The binder covers a mostly helical surface near the C-terminus of an ankyrin repeat domain-containing protein from Candidatus Accumulibacter, where aromatic and leucine side chains lie among charged ones.

Target sequence: METHPAFARASERIAEHTAPPARRKPLRHPDQALLSTARAADLPRLREALRAGANVNAVETTSRSIGIHGRAQGPRRSALQLALMARGRTWVDCAHALITAGSDPLYSNRWGETPGQLLRDRLAKARLPDRHFRLYCDYVLQKILRPAKDTTHWFDAASRALFTKLRSGRP

The starting design, a 72-residue minibinder: SSLLSAAEKKKLQKKLKKAFNDKMEDIEEFFKDFIAGYKDKDDKAFLNSLKEEEKAEAKAKFDQLMEDIKNA

Co-folded model of the target and the binder:
């Protein structure tokens, strides 16, 4: 209670969003967080799940679909496969982060889908002339396979978390 | 309603400008090396259009974050 209430509250919110992970609720299920953030193409949170020790090759648990065919028929997709299917804009960067973290690029899931097949199927849905399609495929592959860099994650992760929380948390 | 002092806003904006400039340099570096492997002028033009899309997206995000800090 040493400062004006408005400043004290602002300081608490900023510290909460910039504090070490110990002030935030810890990840209870890092593998589940990795899978869900990959499905959403949420690059900052995907990186947080990896830092929390998620198994990069974790796969979806058995789906709960109940069918006459017995066990749930889900494909057991890896985070990499989920990122390649994600609708979010940062799906390419998510795939790159997963490859850099050691994701298996050849994993064949229960449905026989591989990351390469999923990527090809995704890119084929673009309505590009054949020449531009080939160039776009080369570009996407180069982005996914590029050497890791340490310098850009701060811009995306910290800035998104800070400003999303500030906008959503203030009356 | 302001949640940050003027000094705090200035510090965040300075960090954001540095991060933005680093992002722009990363985009240019990636495309410089990537495009150098292509000889056809029309192929290079298409690949340069992808570069400009990345830069425009980063700029739009940067502009939005700068405005958010200003209004915080």
């Amino acid at each position: 209670m040493e400062t004006h209430p408005a400043f004290a509250r602002a300081s608490e919110r900023i510290a909460e969003h910039t504090a070490p992970p110990a002030r935030r609720k810890p990840l209870r299920h890092p593998d589940q967080a990795l899978l869900s953030t990959a499905r959403a193409a949420d690059l900052p949170r995907l990186r947080e799940a990896l830092r929390a020790g998620a198994n990069v090759n974790a796969v979806e648990t058995t789906s709960r679909s109940i069918g006459i065919h017995g066990r749930a028929q889900g494909p057991r997709r890896s985070a990499l496969q989920l990122a390649l299917m994600a609708r979010g804009r940062t799906w390419v960067d998510c795939a790159h982060a997963l490859i850099t973290a050691g994701s298996d690029p050849l994993y064949s899931n229960r449905w026989g889908e591989t990351p390469g097949q999923l990527l090809r199927d995704r890119l084929a849905k673009a309505r590009l002339p054949d020449r531009h399609f080939r160039l776009y495929c080369d570009y996407v592959l180069q982005k996914i396979l590029r050497p890791a860099k340490d310098t850009t994650h701060w811009f995306d992760a910290a800035s998104r978390a800070l400003f999303t929380k500030l906008r959503s948390g203030r009356p | 309603s302001s949640l940050l002092s003027a000094a705090e806003k200035k510090k965040l904006q300075k960090k954001l400008k540095k991060a933005f400039n680093d992002k722009m340099e990363d985009i240019e570096e990636f495309f410089k090396d990537f495009i150098a492997g292509y000889k056809d002028k029309d192929d290079k033009a298409f690949l340069n259009s992808l570069k400009e899309e990345e830069k425009a997206e980063a700029k739009a995000k940067f502009d939005q974050l700068m405005e958010d800090i200003k209004n915080a």

Both binder helices meet this surface. Phe30, Phe31, Phe34 and Leu50 gather around the target's Tyr139, while Leu16, Ala19 and Lys61 lie against its Phe155. All structures and binding effects here come from prediction, not measurement.

## Step 1: Lys32 to glutamate

With glutamate in place of Lys32, in the first helix, the binder is predicted to bind better. Neither side chain keeps a steady contact with the target, but the pose shifts. The binder's Lys23 now rests against target Thr152 and Phe155 and forms a salt bridge with Asp156, while its Asp40 loses a bridge to target Arg131. The benefit of reversing the charge therefore seems indirect. This variant becomes the current lead.

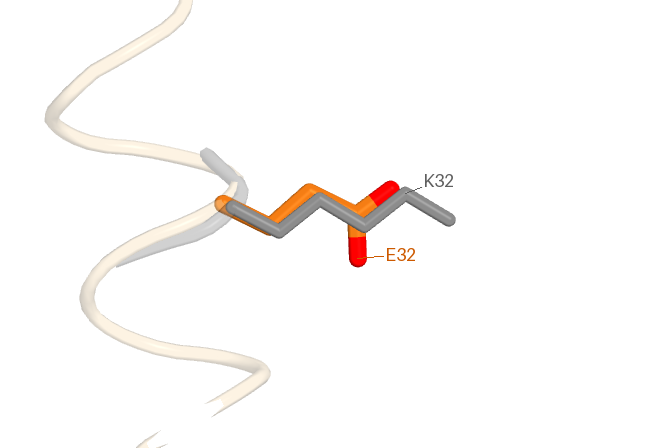
Glutamate (orange) in place of Lys32 (gray), with the old binder laid onto the new pose; target residues, blue in other close-ups, are too distant to appear. Only one of the repeated predictions is pictured each time, with dashes for its possible hydrogen bonds; the text goes by what most predictions agree on, which may be fewer bonds.

## Step 2: Gly37 to lysine

Lysine in place of Gly37 gives a binder predicted to be severely impaired. The glycine, late in the first helix, has no stable target contact, and the variant cannot be placed with confidence. A long side chain may fit poorly here, or the backbone may need glycine's flexibility, but the contacts don't settle it.

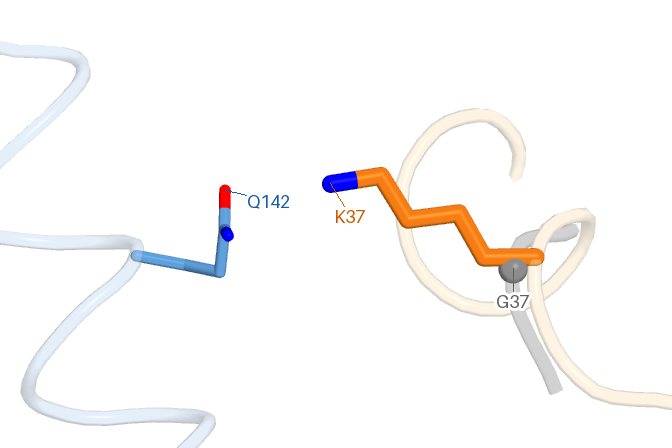
Lysine in place of Gly37, laid onto the earlier pose near target Gln142.

## Step 3: Phe62 to tyrosine

With tyrosine in place of Phe62, we'd expect weaker binding than the current lead's. The phenylalanine reaches from the second helix to target Phe155, whereas tyrosine finds no lasting partner. The pose shifts, breaking binder Asp33's salt bridge to target Arg146 and restoring binder Asp40's to Arg131. The added hydroxyl probably suits this nonpolar spot poorly.

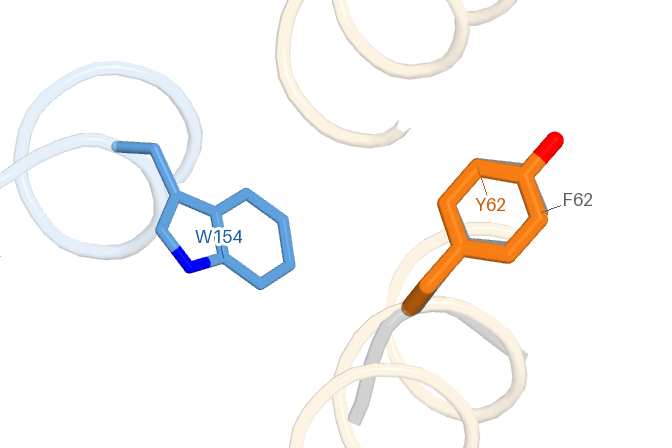
Tyrosine in place of Phe62 near target Trp154, with the old binder laid onto the new pose.

## Step 4: Glu54 to asparagine

Asparagine in place of Glu54 is predicted to be highly detrimental to binding. From the second helix, glutamate hydrogen-bonds to the target's Tyr139 and pairs with its Lys143. Asparagine is shorter and uncharged, so it probably cannot do both jobs, although there is no reliable pose to inspect.

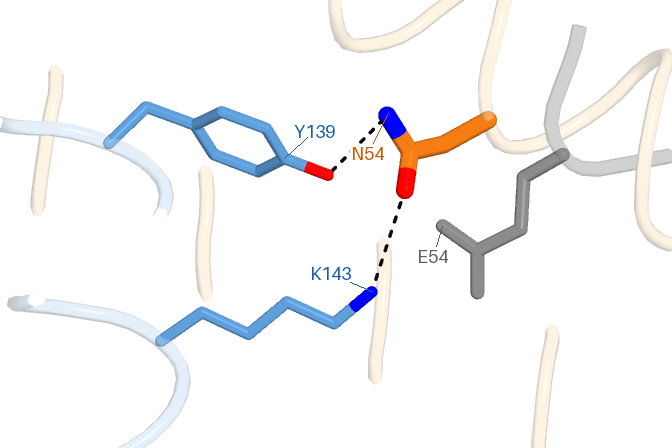
Asparagine in place of Glu54, with target Tyr139 and Lys143.

## Step 5: Ala19 to serine

Serine in place of Ala19 makes for a worse binder in the model. Alanine, in the first helix, sits against target Phe155. Serine keeps that contact, touches target Trp154 and hydrogen-bonds to the Phe155 backbone, and the binder's Ala58 and Lys61 gain contacts too. These gains don't explain the decline; perhaps stripping water from the hydroxyl costs more than they return.

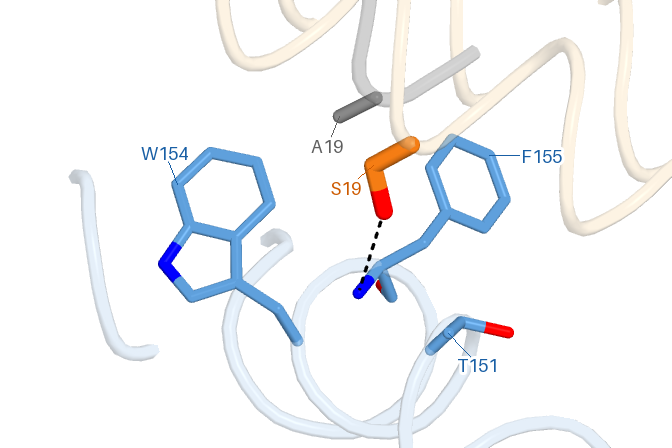
Serine in place of Ala19, with target Thr151, Trp154 and Phe155.

## Step 6: Tyr38 to serine

With serine in place of Tyr38, affinity is estimated to be far lower than the current lead's. From the loop between the helices, tyrosine leans on the target's Leu135 and hydrogen-bonds to its Asp138. Serine does neither, presumably because its hydroxyl cannot reach and it has no ring to cover the leucine. Target Arg146 also switches its salt bridge from binder Asp33 to Asp26.

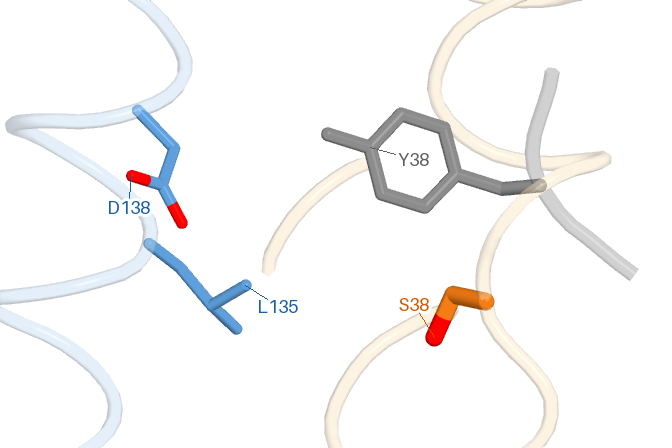
Serine in place of Tyr38, with target Leu135 and Asp138.

## Step 7: Phe31 to isoleucine

With isoleucine in place of Phe31, the binder is predicted to bind less well. This first-helix position still touches target Tyr139, but the pose shifts. The binder's Ala19 and Lys23 come away from target Phe155, and its Leu12 from target Leu162. Trading a flat ring for a branched side chain may change how the whole helix seats.

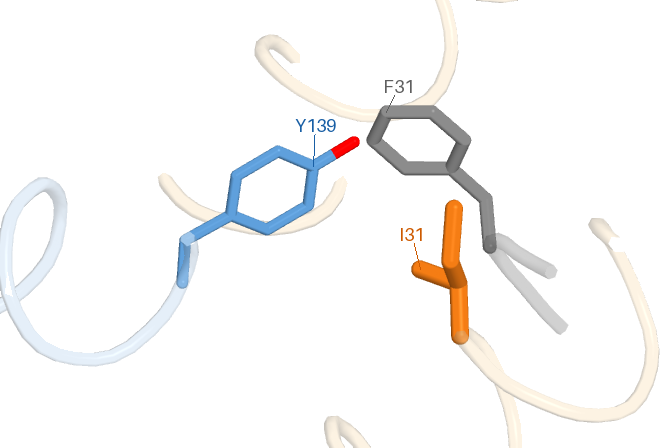
Isoleucine in place of Phe31, beside target Tyr139.

## Step 8: Lys23 to tyrosine

For tyrosine in place of Lys23, the computed verdict is a badly impaired binder. Lysine lies along target Thr152 and Phe155 and offers its charge to Asp156. Tyrosine instead meets target His153 and Trp154 in a shifted pose. The binder gains contacts near its N-terminus, but its Ala19 and Phe20 leave target Phe155 and its Phe30 leaves Arg146. The new contacts apparently cannot replace the lost packing and salt bridge.

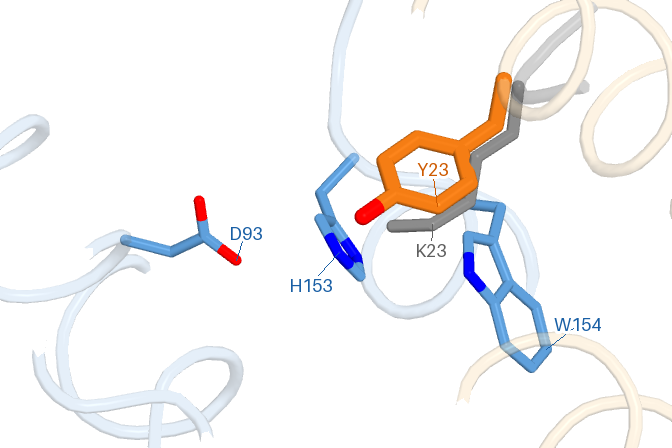
Tyrosine in place of Lys23, with target Asp93, His153 and Trp154 and the old binder laid onto the new pose.

## Step 9: Phe46 to glutamine

We'd expect glutamine in place of Phe46 to weaken binding relative to the current lead. This second-helix ring contacts the target's His4, His132, Leu135 and Tyr136. Glutamine keeps His132 and Leu135 and picks up target Phe7, but loses His4 and Tyr136. The binder's Leu47 and Leu50 gain packing, yet a flexible amide probably fills the site less well than a ring.

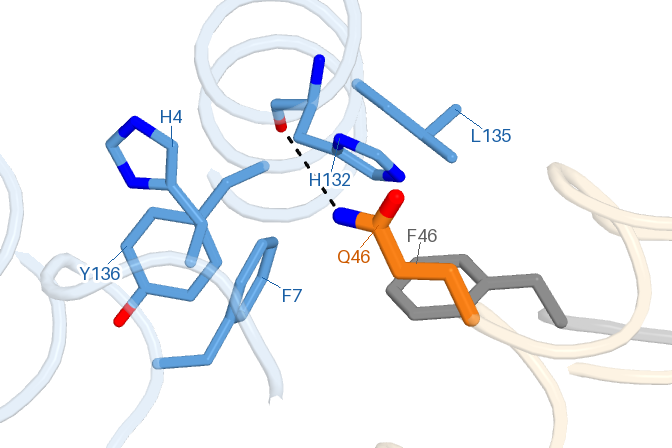
Glutamine in place of Phe46, among target His4, Phe7, His132, Leu135 and Tyr136.

## Step 10: Glu54 to serine

Serine in place of Glu54 is computed to be very damaging to binding. As with asparagine, no trustworthy pose emerges. Both results suggest that polarity alone is not enough, and that engaging target Tyr139 and Lys143 takes glutamate's reach, its charge or both.

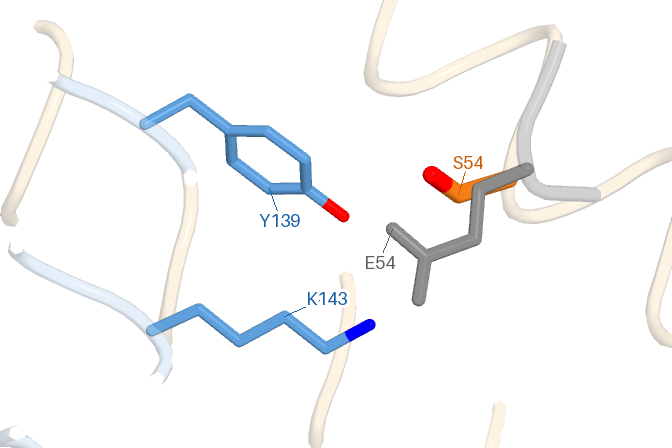
Serine in place of Glu54, with target Tyr139 and Lys143.

## Step 11: Phe46 to leucine

Leucine in place of Phe46 makes for a poorer predicted binder. It holds on to target His132 and Leu135 but, like glutamine, misses His4 and Tyr136. Elsewhere, binder Asp40 regains its bridge to target Arg131, and binder Leu12 leaves target Leu162. Since both polar and nonpolar replacements fall short, the ring's size and shape likely matter.

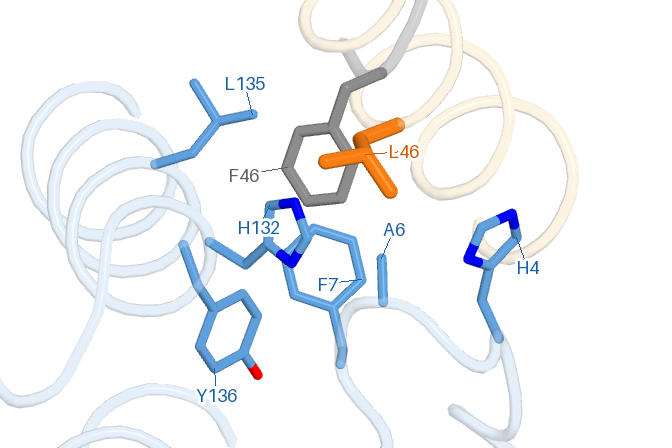
Leucine in place of Phe46, among target residues including His4, His132, Leu135 and Tyr136.

## Step 12: Phe30 to leucine

Leucine in place of Phe30 brings the estimated affinity below the current lead's. The first-helix phenylalanine spans the target's Tyr139, Gln142, Lys143 and Arg146. Leucine keeps all but Gln142, and binder Phe46 also slips off target Tyr136. The smaller side chain seems to cover this broad patch less completely.

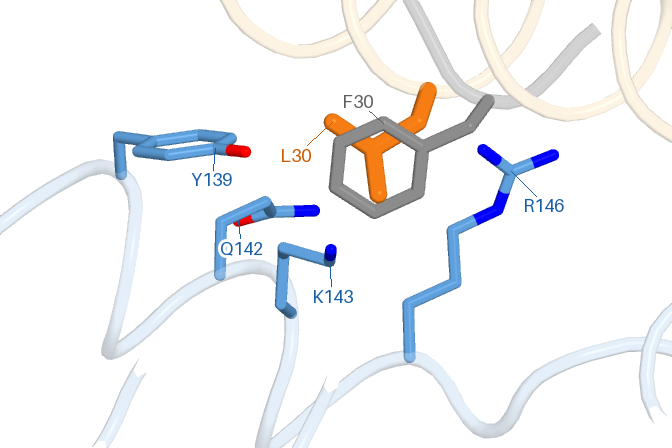
Leucine in place of Phe30, with target Tyr139, Gln142, Lys143 and Arg146.

## Step 13: Glu52 to glutamine

With glutamine in place of Glu52, the binder is predicted to bind better than the current lead. Neither residue at this second-helix position steadily engages the target, and the only contact change is that binder Leu12 leaves target Leu162. The contacts don't explain the gain, though removing a negative charge could act at a distance. This variant, which also carries Glu32, becomes the current lead.

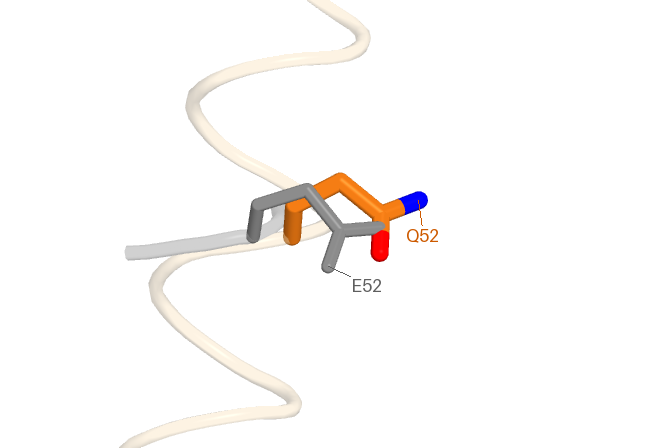
Glutamine in place of Glu52, with no target residue near enough to draw.

## Step 14: Asp33 to serine

Serine in place of Asp33 leaves the binder greatly impaired in the prediction. Aspartate, in the first helix, forms a salt bridge with target Arg146. Serine still hydrogen-bonds to that arginine, so the large drop suggests that the negative charge is what counts here.

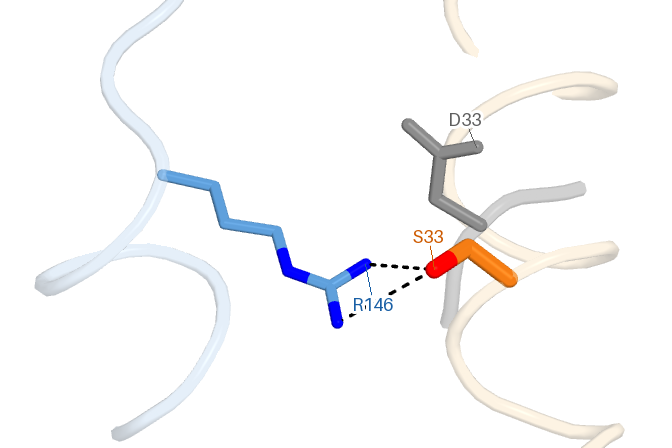
Serine in place of Asp33, beside target Arg146.

## Step 15: Phe34 to tyrosine

For tyrosine in place of Phe34, expected binding is weaker than the current lead's. The first-helix phenylalanine lies against target Asp138, Tyr139 and Gln142. Tyrosine adds a hydrogen bond to the Tyr139 backbone but loses Asp138, which also gives up its hydrogen bond with binder Tyr38. The binder's Glu53 gains a contact with target Ala10, and its Glu54 with target Arg13 and His96. Accommodating the hydroxyl may cost more around Asp138 than these additions repay.

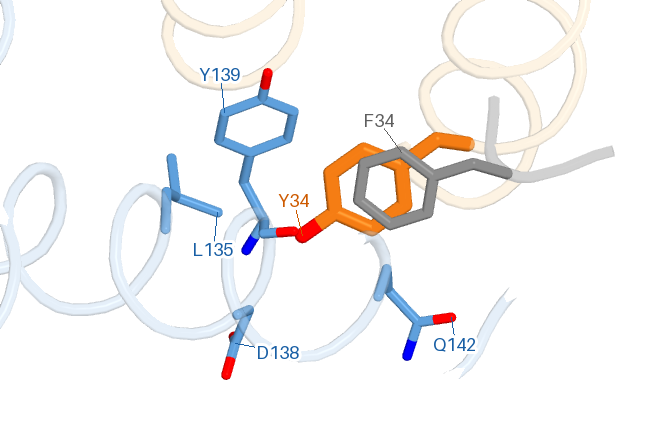
Tyrosine in place of Phe34, with target Leu135, Asp138, Tyr139 and Gln142.

## What this target wants

The best design carries glutamate in place of Lys32 and glutamine in place of Glu52, and is predicted to bind far better than the start, with a confidently modelled interface.

Final sequence: SSLLSAAEKKKLQKKLKKAFNDKMEDIEEFFEDFIAGYKDKDDKAFLNSLKQEEKAEAKAKFDQLMEDIKNA

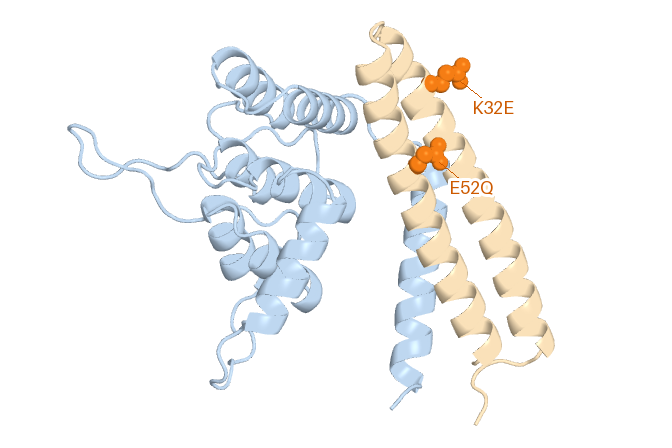
The final complex, with the target pale blue, the binder pale orange, and the side chains of binder Glu32 and Gln52 as orange spheres.

The predictions favor phenylalanine at binder positions 30, 31 and 34 around target Tyr139, at 46 beside target His132, Leu135 and Tyr136, and at 62 near target Phe155. They also prefer a small, nonpolar alanine at 19.

Around that core, they strongly favor side chains with the reach and charge to meet specific target partners: binder Lys23 for Asp156, binder Asp33 for Arg146, binder Tyr38 for Leu135 and Asp138, and binder Glu54 for Tyr139 and Lys143.

They argue against shrinking the interface rings, adding hydroxyls at 19, 34 or 62, neutralizing those salt bridges, or putting lysine in place of Gly37. The predicted gains come from keeping the contact residues and changing the charge at 32 and 52, positions with no steady hold on the target.